Client: Which surface of this PTS EIIA type-2 domain-containing protein does my minibinder cover?

The target sequence: MTQVIYEELLIIQSKAQTKRQILKELTKLMTDKGVITDTESFLDDVYQREAEGATGIGQGIAIPHGKSPSVRQTVIAAATLADPIPWETLDDRPVEIVILFAVQEGDKNKGHLQLLQKIAVLLARERFIKELKKAASIEELYILLTQND

The starting binder: DDEREVDRLIRRVGGDDPEEVRQRLRRLFRAFERAGGSPDFRRRLLAFLAFEYGRELREEAAQ

The two are predicted to dock like this:
């Protein structure tokens, strides 16, 4: 199985105050790692999806995503936020955990949908959400996001 | 209730094969039940994924 989660793409206690700030922060990590070749093109796709409907699924969690020719390999970037921020959500609560999917265009196995399903199954576990909110280190967040289920 | 939610979401997803959509949504809903989260949160997760399935199907039809 191709690796999609990397410690270089994780942030603990980001000080971002807005959706735009955290999306730029996470995308910069992906660009710095070389998995995204055009930051603004990728962000434009993410914003197009945001305009179609809420990506905040509730309980302080958002799962924004984009599919773009600028994505060289499908990856997930994630952050916990020092303070909850405004986001369009299904339960009208602010967001404190952001899980950003970058999907390579032309993915033969409908890559982002399969990844969203995997992450959603983990998120359905009440304990998993509590542990994400308590994560104190990048290593701990990495272990949580890569756990088997 | 849970089966009614699946039936409702099948219509929102659309596509040419509603039985495939139904089987996928049922598998996800059962996985969410085993996870033990709140019923409201499980329904929100399922609705979110159903929206993404519909989005994916529209992209495939445009290719």
């Amino acid at each position: 199985m191709t690796q999609v989660i990397y410690e270089e793409l994780l942030i603990i206690q980001s000080k971002a105050q807005t959706k735009r700030q955290i999306l730029k922060e996470l995308t910069k990590l992906m660009t710095d790692k070389g998995v995204i070749t055009d930051t603004e093109s990728f962000l434009d796709d993410v914003y197009q999806r945001e305009a179609e409907g809420a990506t905040g699924i509730g309980q302080g969690i958002a799962i924004p995503h984009g599919k773009s020719p600028s994505v060289r390999q499908t990856v997930i970037a994630a952050a916990t936020l020092a303070d909850p921020i405004p986001w369009e959500t299904l339960d009208d609560r602010p967001v404190e955990i952001v899980i950003l999917f970058a999907v390579q265009e032309g993915d033969k196995n409908k890559g982002h949908l399969q990844l969203l399903q995997k992450i959603a199954v983990l998120l359905a576990r009440e304990r998993f959400i509590k542990e994400l909110k308590k994560a104190a280190s990048i290593e701990e967040l990495y272990i949580l996001l890569t756990q088997n289920d | 209730d849970d089966e009614r939610e699946v039936d409702r979401l099948i219509r929102r997803v659309g596509g040419d094969d509603p039985e495939e959509v139904r089987q996928r949504l049922r598998r996800l809903f059962r996985a969410f039940e085993r996870a033990g989260g709140s019923p409201d949160f499980r329904r929100r997760l399922l609705a979110f994924l159903a929206f993404e399935y519909g989005r994916e199907l529209r992209e495939e039809a445009a290719q």

Consultant: It covers a hydrophobic patch formed by the target's I57, I63, L116, A120, V121 and A124, with R49, E52, H65 and K67 along a polar rim. The binder's second helix contributes L28 and F32, while its third lays F41, L45, F48 and L49 across the patch. Both chains have an E52, so I will specify which I mean. All structures here are models, and every statement about binding is a prediction from the modeled interface, not a measurement.

Client: What does R55E+E56H do to the binder?

Consultant: This mutant is predicted to bind far worse. In the start, R55 forms a salt bridge with the target's E52, and E56 rests against the target's L113. The mutant cannot be placed reliably, so its contacts are unknown. Putting an acid opposite the target's E52 may cause repulsion, but the two changes cannot be separated. The start remains the template, the design each new mutant is built on and compared with.

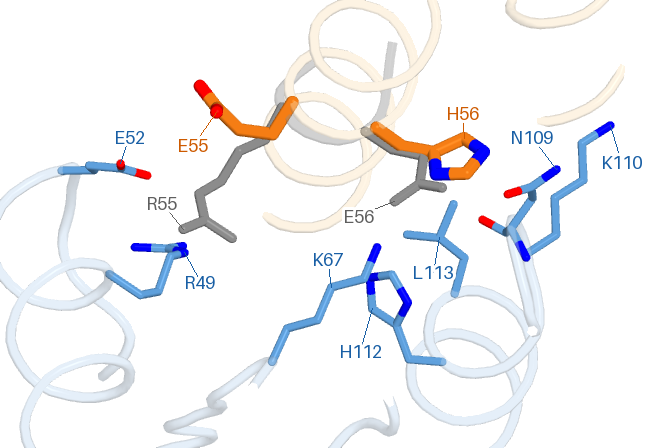
R55E+E56H near the target's R49, E52 and L113, with old side chains in gray, new ones in orange and target residues in blue. Each close-up shows one of several predicted models, with close polar atoms joined by dashes; the discussion ignores those that don't recur across predictions.

Client: And R44E+R55W?

Consultant: Predicted affinity is much lower, again without a dependable binding position. R44 normally lies against the target's L90 and D91, so a glutamate there could repel D91. Tryptophan at 55 cannot preserve the salt bridge to the target's E52. Either could contribute.

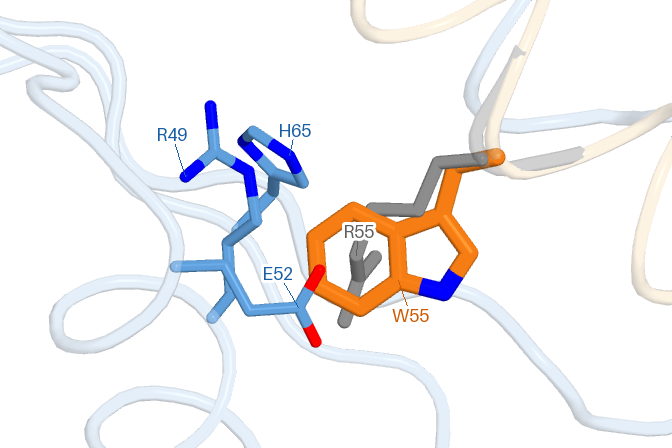
R55W, overlaid on the template's pose, beside the target's R49, E52 and H65.

Client: How does F41Y+F51L fare?

Consultant: It is expected to reduce affinity. Y41 keeps the phenylalanine's target neighbors, including I57, Q59 and I129, but L51 loses the ring's contacts with the target's R49 and E52. The binder's E56 gains a hydrogen bond to the target's H112, which apparently does not offset the cost of one or both changes.

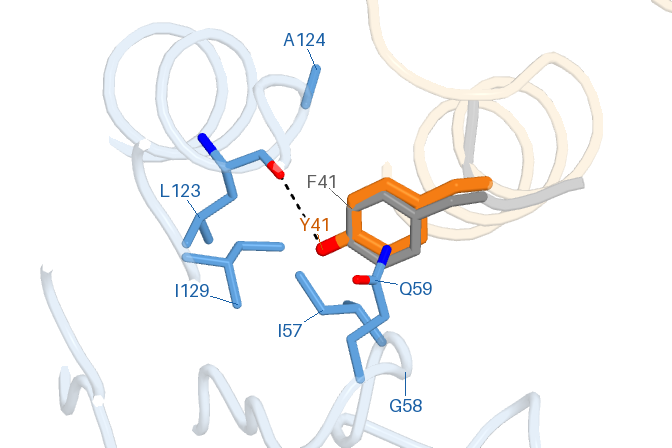
F41Y among the target's I57, Q59, A124 and I129.

Client: What about F48I alone?

Consultant: It is predicted to bind worse. Like F48, the isoleucine meets the target's I57 and I63, and the binder's F41 and L45 even gain contacts with the target's L123. Those contacts do not explain the decline; perhaps a broad, flat ring fills this spot better than a smaller, branched side chain.

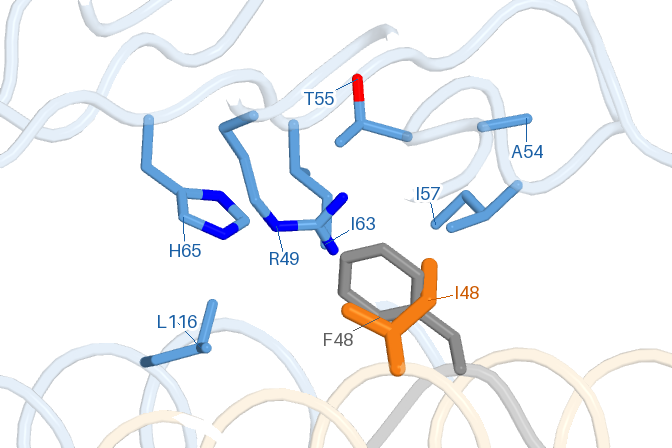
F48I beside the target's I57, I63 and H65.

Client: What happens with R44N+Y53I?

Consultant: Predicted affinity is higher, and this mutant becomes the template. On the third helix, N44 stays against the target's L90 but no longer reaches D91. I53 only brushes the target's L113 and lacks the tyrosine's hydrogen bond to Q117. Those losses offer no obvious reason for the gain, though they suggest that neither the D91 contact nor that hydrogen bond is essential.

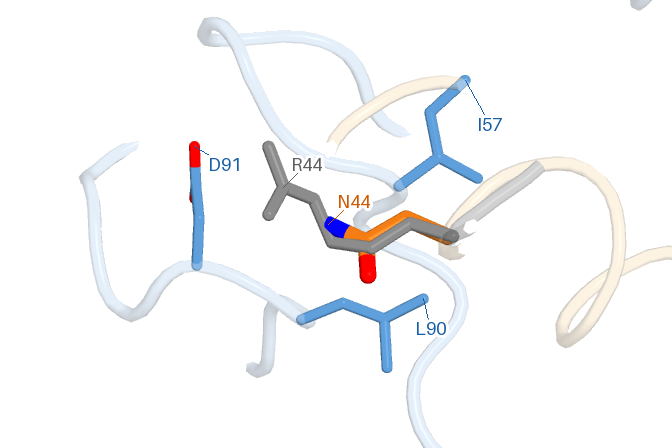
R44N near the target's I57, L90 and D91.

Client: What does L45W+E52D do?

Consultant: It is expected to reduce affinity sharply. L45 sits against the target's I57, A120 and A124; the larger W45 reaches I63, L116 and L123 but leaves A124, as do the binder's F32 and A35. D52 retains the glutamate's salt bridge to the target's R49 and hydrogen bond to H65, while trading L116 for H112. The tryptophan may be wedging the second helix away, although this pair cannot establish that.

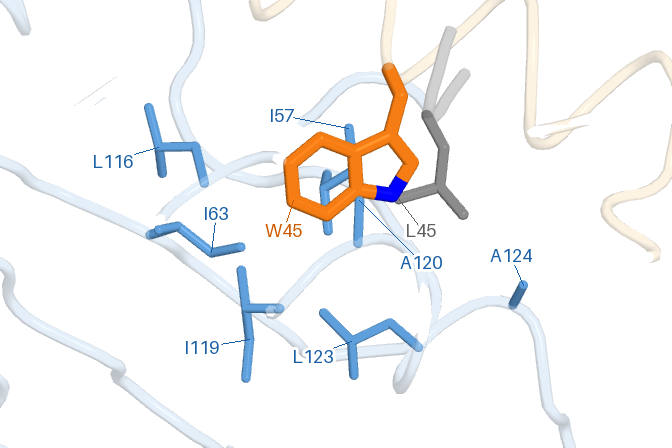
L45W amid the target's I57, I63, L116, A120, L123 and A124.

Client: And F41Q+F51V+E56Q?

Consultant: This mutant is predicted to bind better and takes over as the template. Q41 exchanges the ring's broad contact for hydrogen bonds to the target's Q59 and the backbone of L123, and the binder's N44 now bonds to the target's I57 backbone. V51 still touches the target's R49, though not its E52. Q56 gives up the glutamate's links to the target's K67 and H112. The new hydrogen bonds plausibly help, but the credit belongs to the changes as a group.

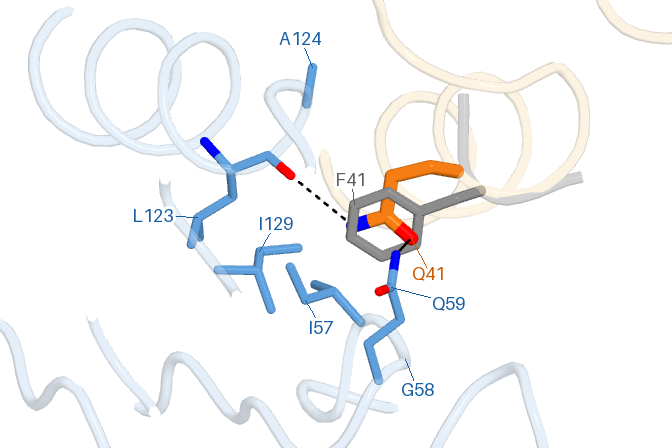
F41Q beside the target's I57, Q59, L123 and A124.

Client: How about A35Y?

Consultant: Predicted affinity is far lower. A35, on the second helix, only grazes the target's V121, A124 and R125, whereas tyrosine presses against V121 and R125. More contact is not automatically useful. My inference is that the helix lies too close to the target here to accommodate a ring comfortably.

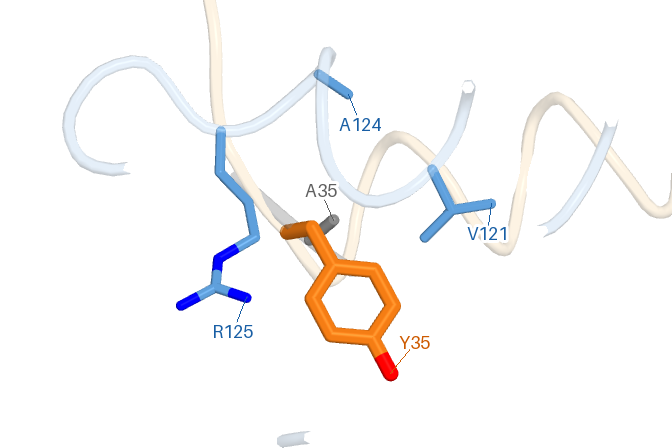
A35Y facing the target's V121, A124 and R125.

Client: What comes of A31Y+A47G?

Consultant: It is predicted to bind much worse. A31 lightly touches the target's V121, and A47 its L90; neither replacement keeps a consistent contact. Such small losses hardly explain the result. Glycine may destabilize the third helix, or the tyrosine may be hard to fit.

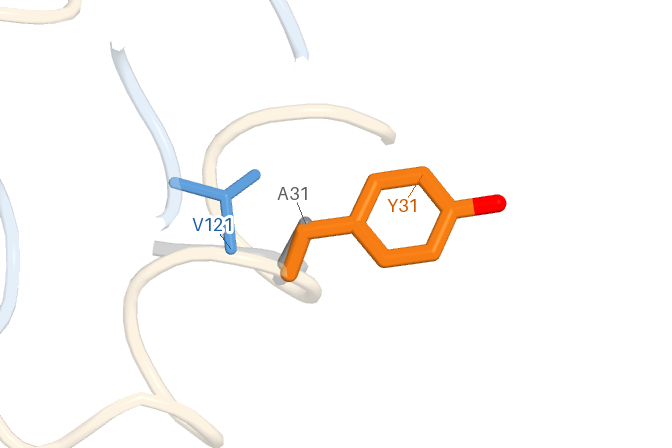
A31Y near the target's V121.

Client: And if the changes are F32I+Q56E?

Consultant: They are expected to reduce affinity greatly. F32 covers the target's A120, V121 and A124, while isoleucine merely skims the last two. E56 lies against the target's L113, which Q56 only brushes, and the binder's E52 loses some contact with the target's R49. I suspect the missing ring, since earlier templates tolerate E56, but neither change is isolated.

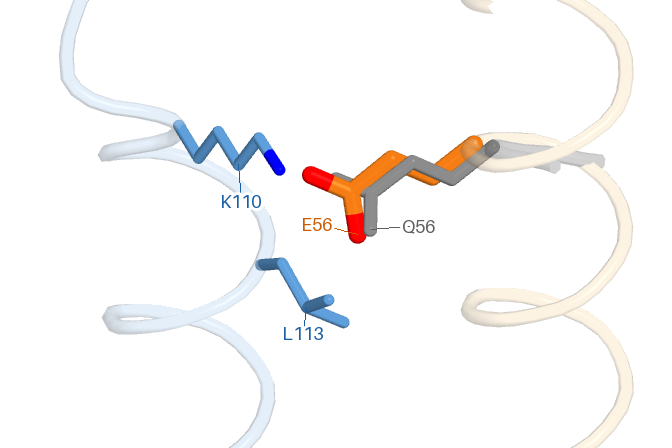
Q56E beside the target's K110 and L113.

Client: What about R24Q+F32Y+E52R?

Consultant: Predicted affinity falls a long way, and no trustworthy complex emerges. R24 has only a glancing contact with the target's L113, and F32Y adds a hydroxyl at a hydrophobic spot. E52R turns the binder's salt-bridge partner for the target's R49 into a like charge. That reversal is a plausible culprit, though the others may contribute.

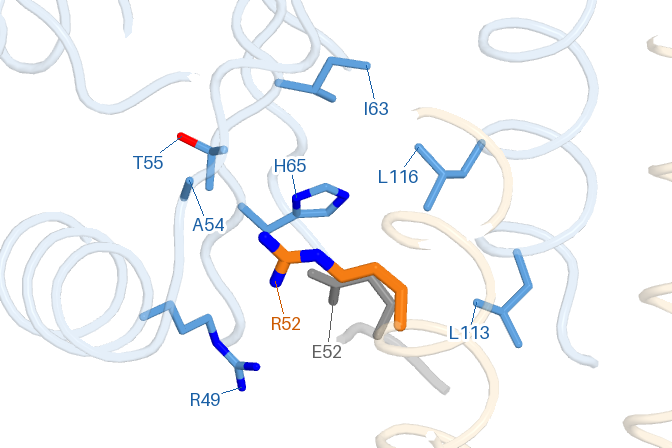
E52R near the target's R49, H65 and L116.

Client: What does E52H do by itself?

Consultant: It is predicted to bind far worse. Histidine keeps the hydrogen bond to the target's H65 and the contact with L116, but loses the salt bridge to R49. The binder's E59 pairs with that arginine instead, while its F48, V51 and R55 each lose contact along the rim. This suggests that hydrogen bonding is not enough at 52 and that negative charge matters.

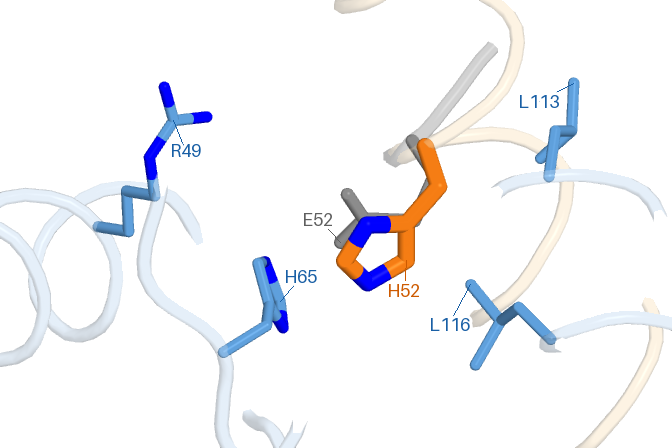
E52H beside the target's R49, H65 and L116.

Client: How does V51K+R55H turn out?

Consultant: The pair is expected to reduce affinity. V51 rests against the target's R49, whereas lysine brings a like charge and only skims the area. H55 hydrogen-bonds to R49 but lacks the arginine's bridge to the target's E52. The binder's R58 also loses its bridge to that glutamate, and the binder's E52 its bridge to R49. The rim's charge network seems to come apart.

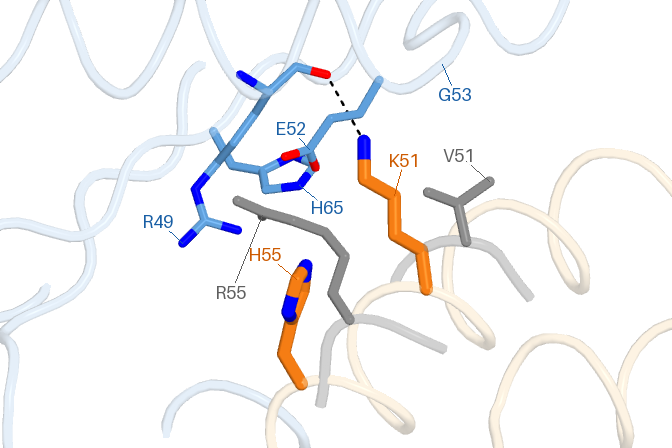
V51K+R55H near the target's R49, E52, G53 and H65.

Client: And L45K+R55H+E60D?

Consultant: Predicted affinity is much lower, with no credible placement on the target. L45 normally nestles among the target's I57, A120, L123 and A124, where burying a lysine's charge would probably be costly. R55H again removes a salt-bridging arginine, and E60D shortens a side chain that only just reaches the target's K110. Their separate effects are unknown.

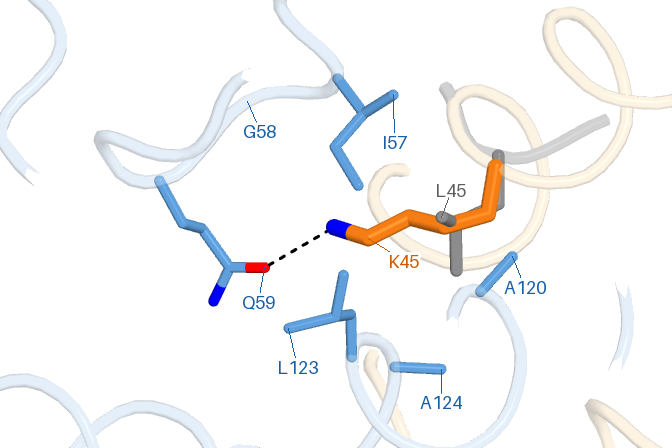
L45K among the target's I57, A120, L123 and A124.

Client: What is the effect of A31E+L45I?

Consultant: This mutant is predicted to bind far worse. Both new residues keep their predecessors' target neighbors: V121 for E31, and the same hydrophobic pocket for I45. Yet the binder's G37 and N44 lose their hydrogen bonds to the backbones of the target's A124 and I57, and its V51 leaves the target's R49. Isoleucine's different branching, or a charge beside V121, may shift how the binder sits.

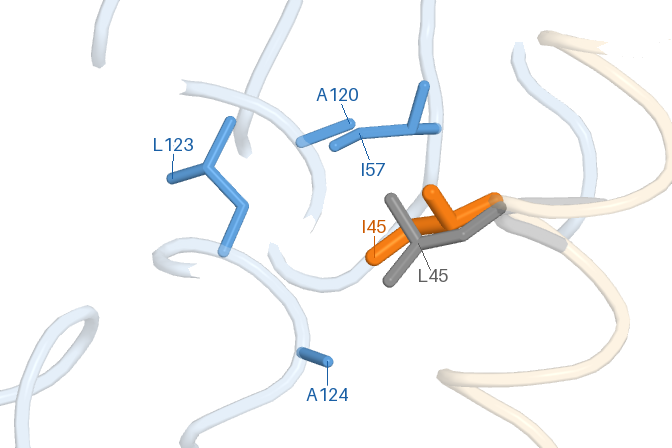
L45I against the target's I57, A120, L123 and A124.

Client: What happens with F48Q+I53F?

Consultant: It is expected to reduce affinity substantially, and the binding position becomes uncertain. In the template, F48 spans the target's T55, I57, I63 and H65, and I53 lies against its L113. A polar glutamine probably covers that patch poorly, consistent with the result for F48I, although the added bulk at 53 could also matter.

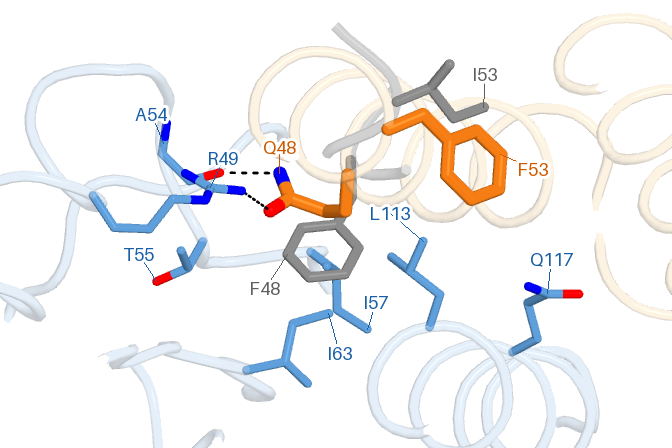
F48Q+I53F near the target's T55, I57, I63 and L113.

Client: And E52D on its own?

Consultant: Predicted affinity is higher, making this the new template. Aspartate keeps the salt bridge to the target's R49, the hydrogen bond to H65 and the contact with L116. The binder's F48 gains a backbone hydrogen bond to R49, and its R55 a salt bridge to the target's D45. The shorter acid may let the rim settle closer. This also points toward tryptophan as the problem in L45W+E52D, though the template there differs.

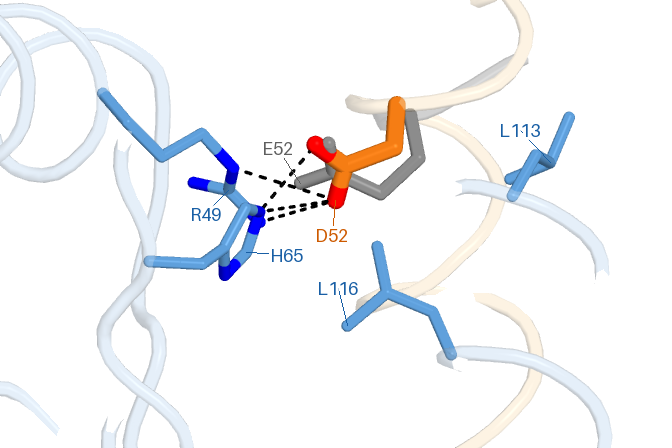
E52D beside the target's R49, H65 and L116.

Client: Which design comes out best overall?

Consultant: That one, carrying F41Q+R44N+F51V+E52D+Y53I+E56Q. It is predicted to bind far better than the start, and its interface is modeled with confidence.

Its sequence: DDEREVDRLIRRVGGDDPEEVRQRLRRLFRAFERAGGSPDQRRNLLAFLAVDIGRQLREEAAQ

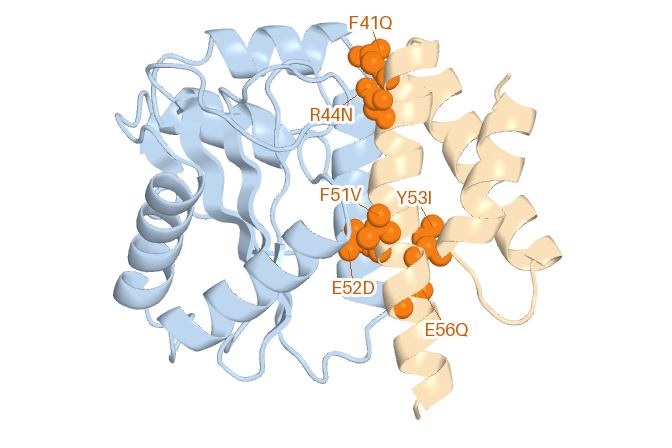
The whole final complex, with the target in pale blue, the binder in pale orange and side chains that differ from the start as orange spheres.

Client: So what does this target want from a binder?

Consultant: The predictions favor a closely fitted hydrophobic center: F48 over the target's I57 and I63, L45 between its I57 and A124, and F32 against its A120 and V121. The evidence is most direct for F48, since 32 and 45 change only alongside other positions. The binder's L28 and L49 add contacts but are never varied.

At the rim, the predictions favor an acid at binder position 52, preferably aspartate, facing the target's R49 and H65. They also support keeping R55 to pair with the target's D45 and E52, though it is never replaced alone. Q41, N44, V51, I53 and Q56 are favored only in the combinations tried. Avoid bulk at 35 and loss of the negative charge at 52, and be wary of enlarging 31, reshaping or charging 45, shrinking the rings at 32 and 48, or putting glycine in the third helix.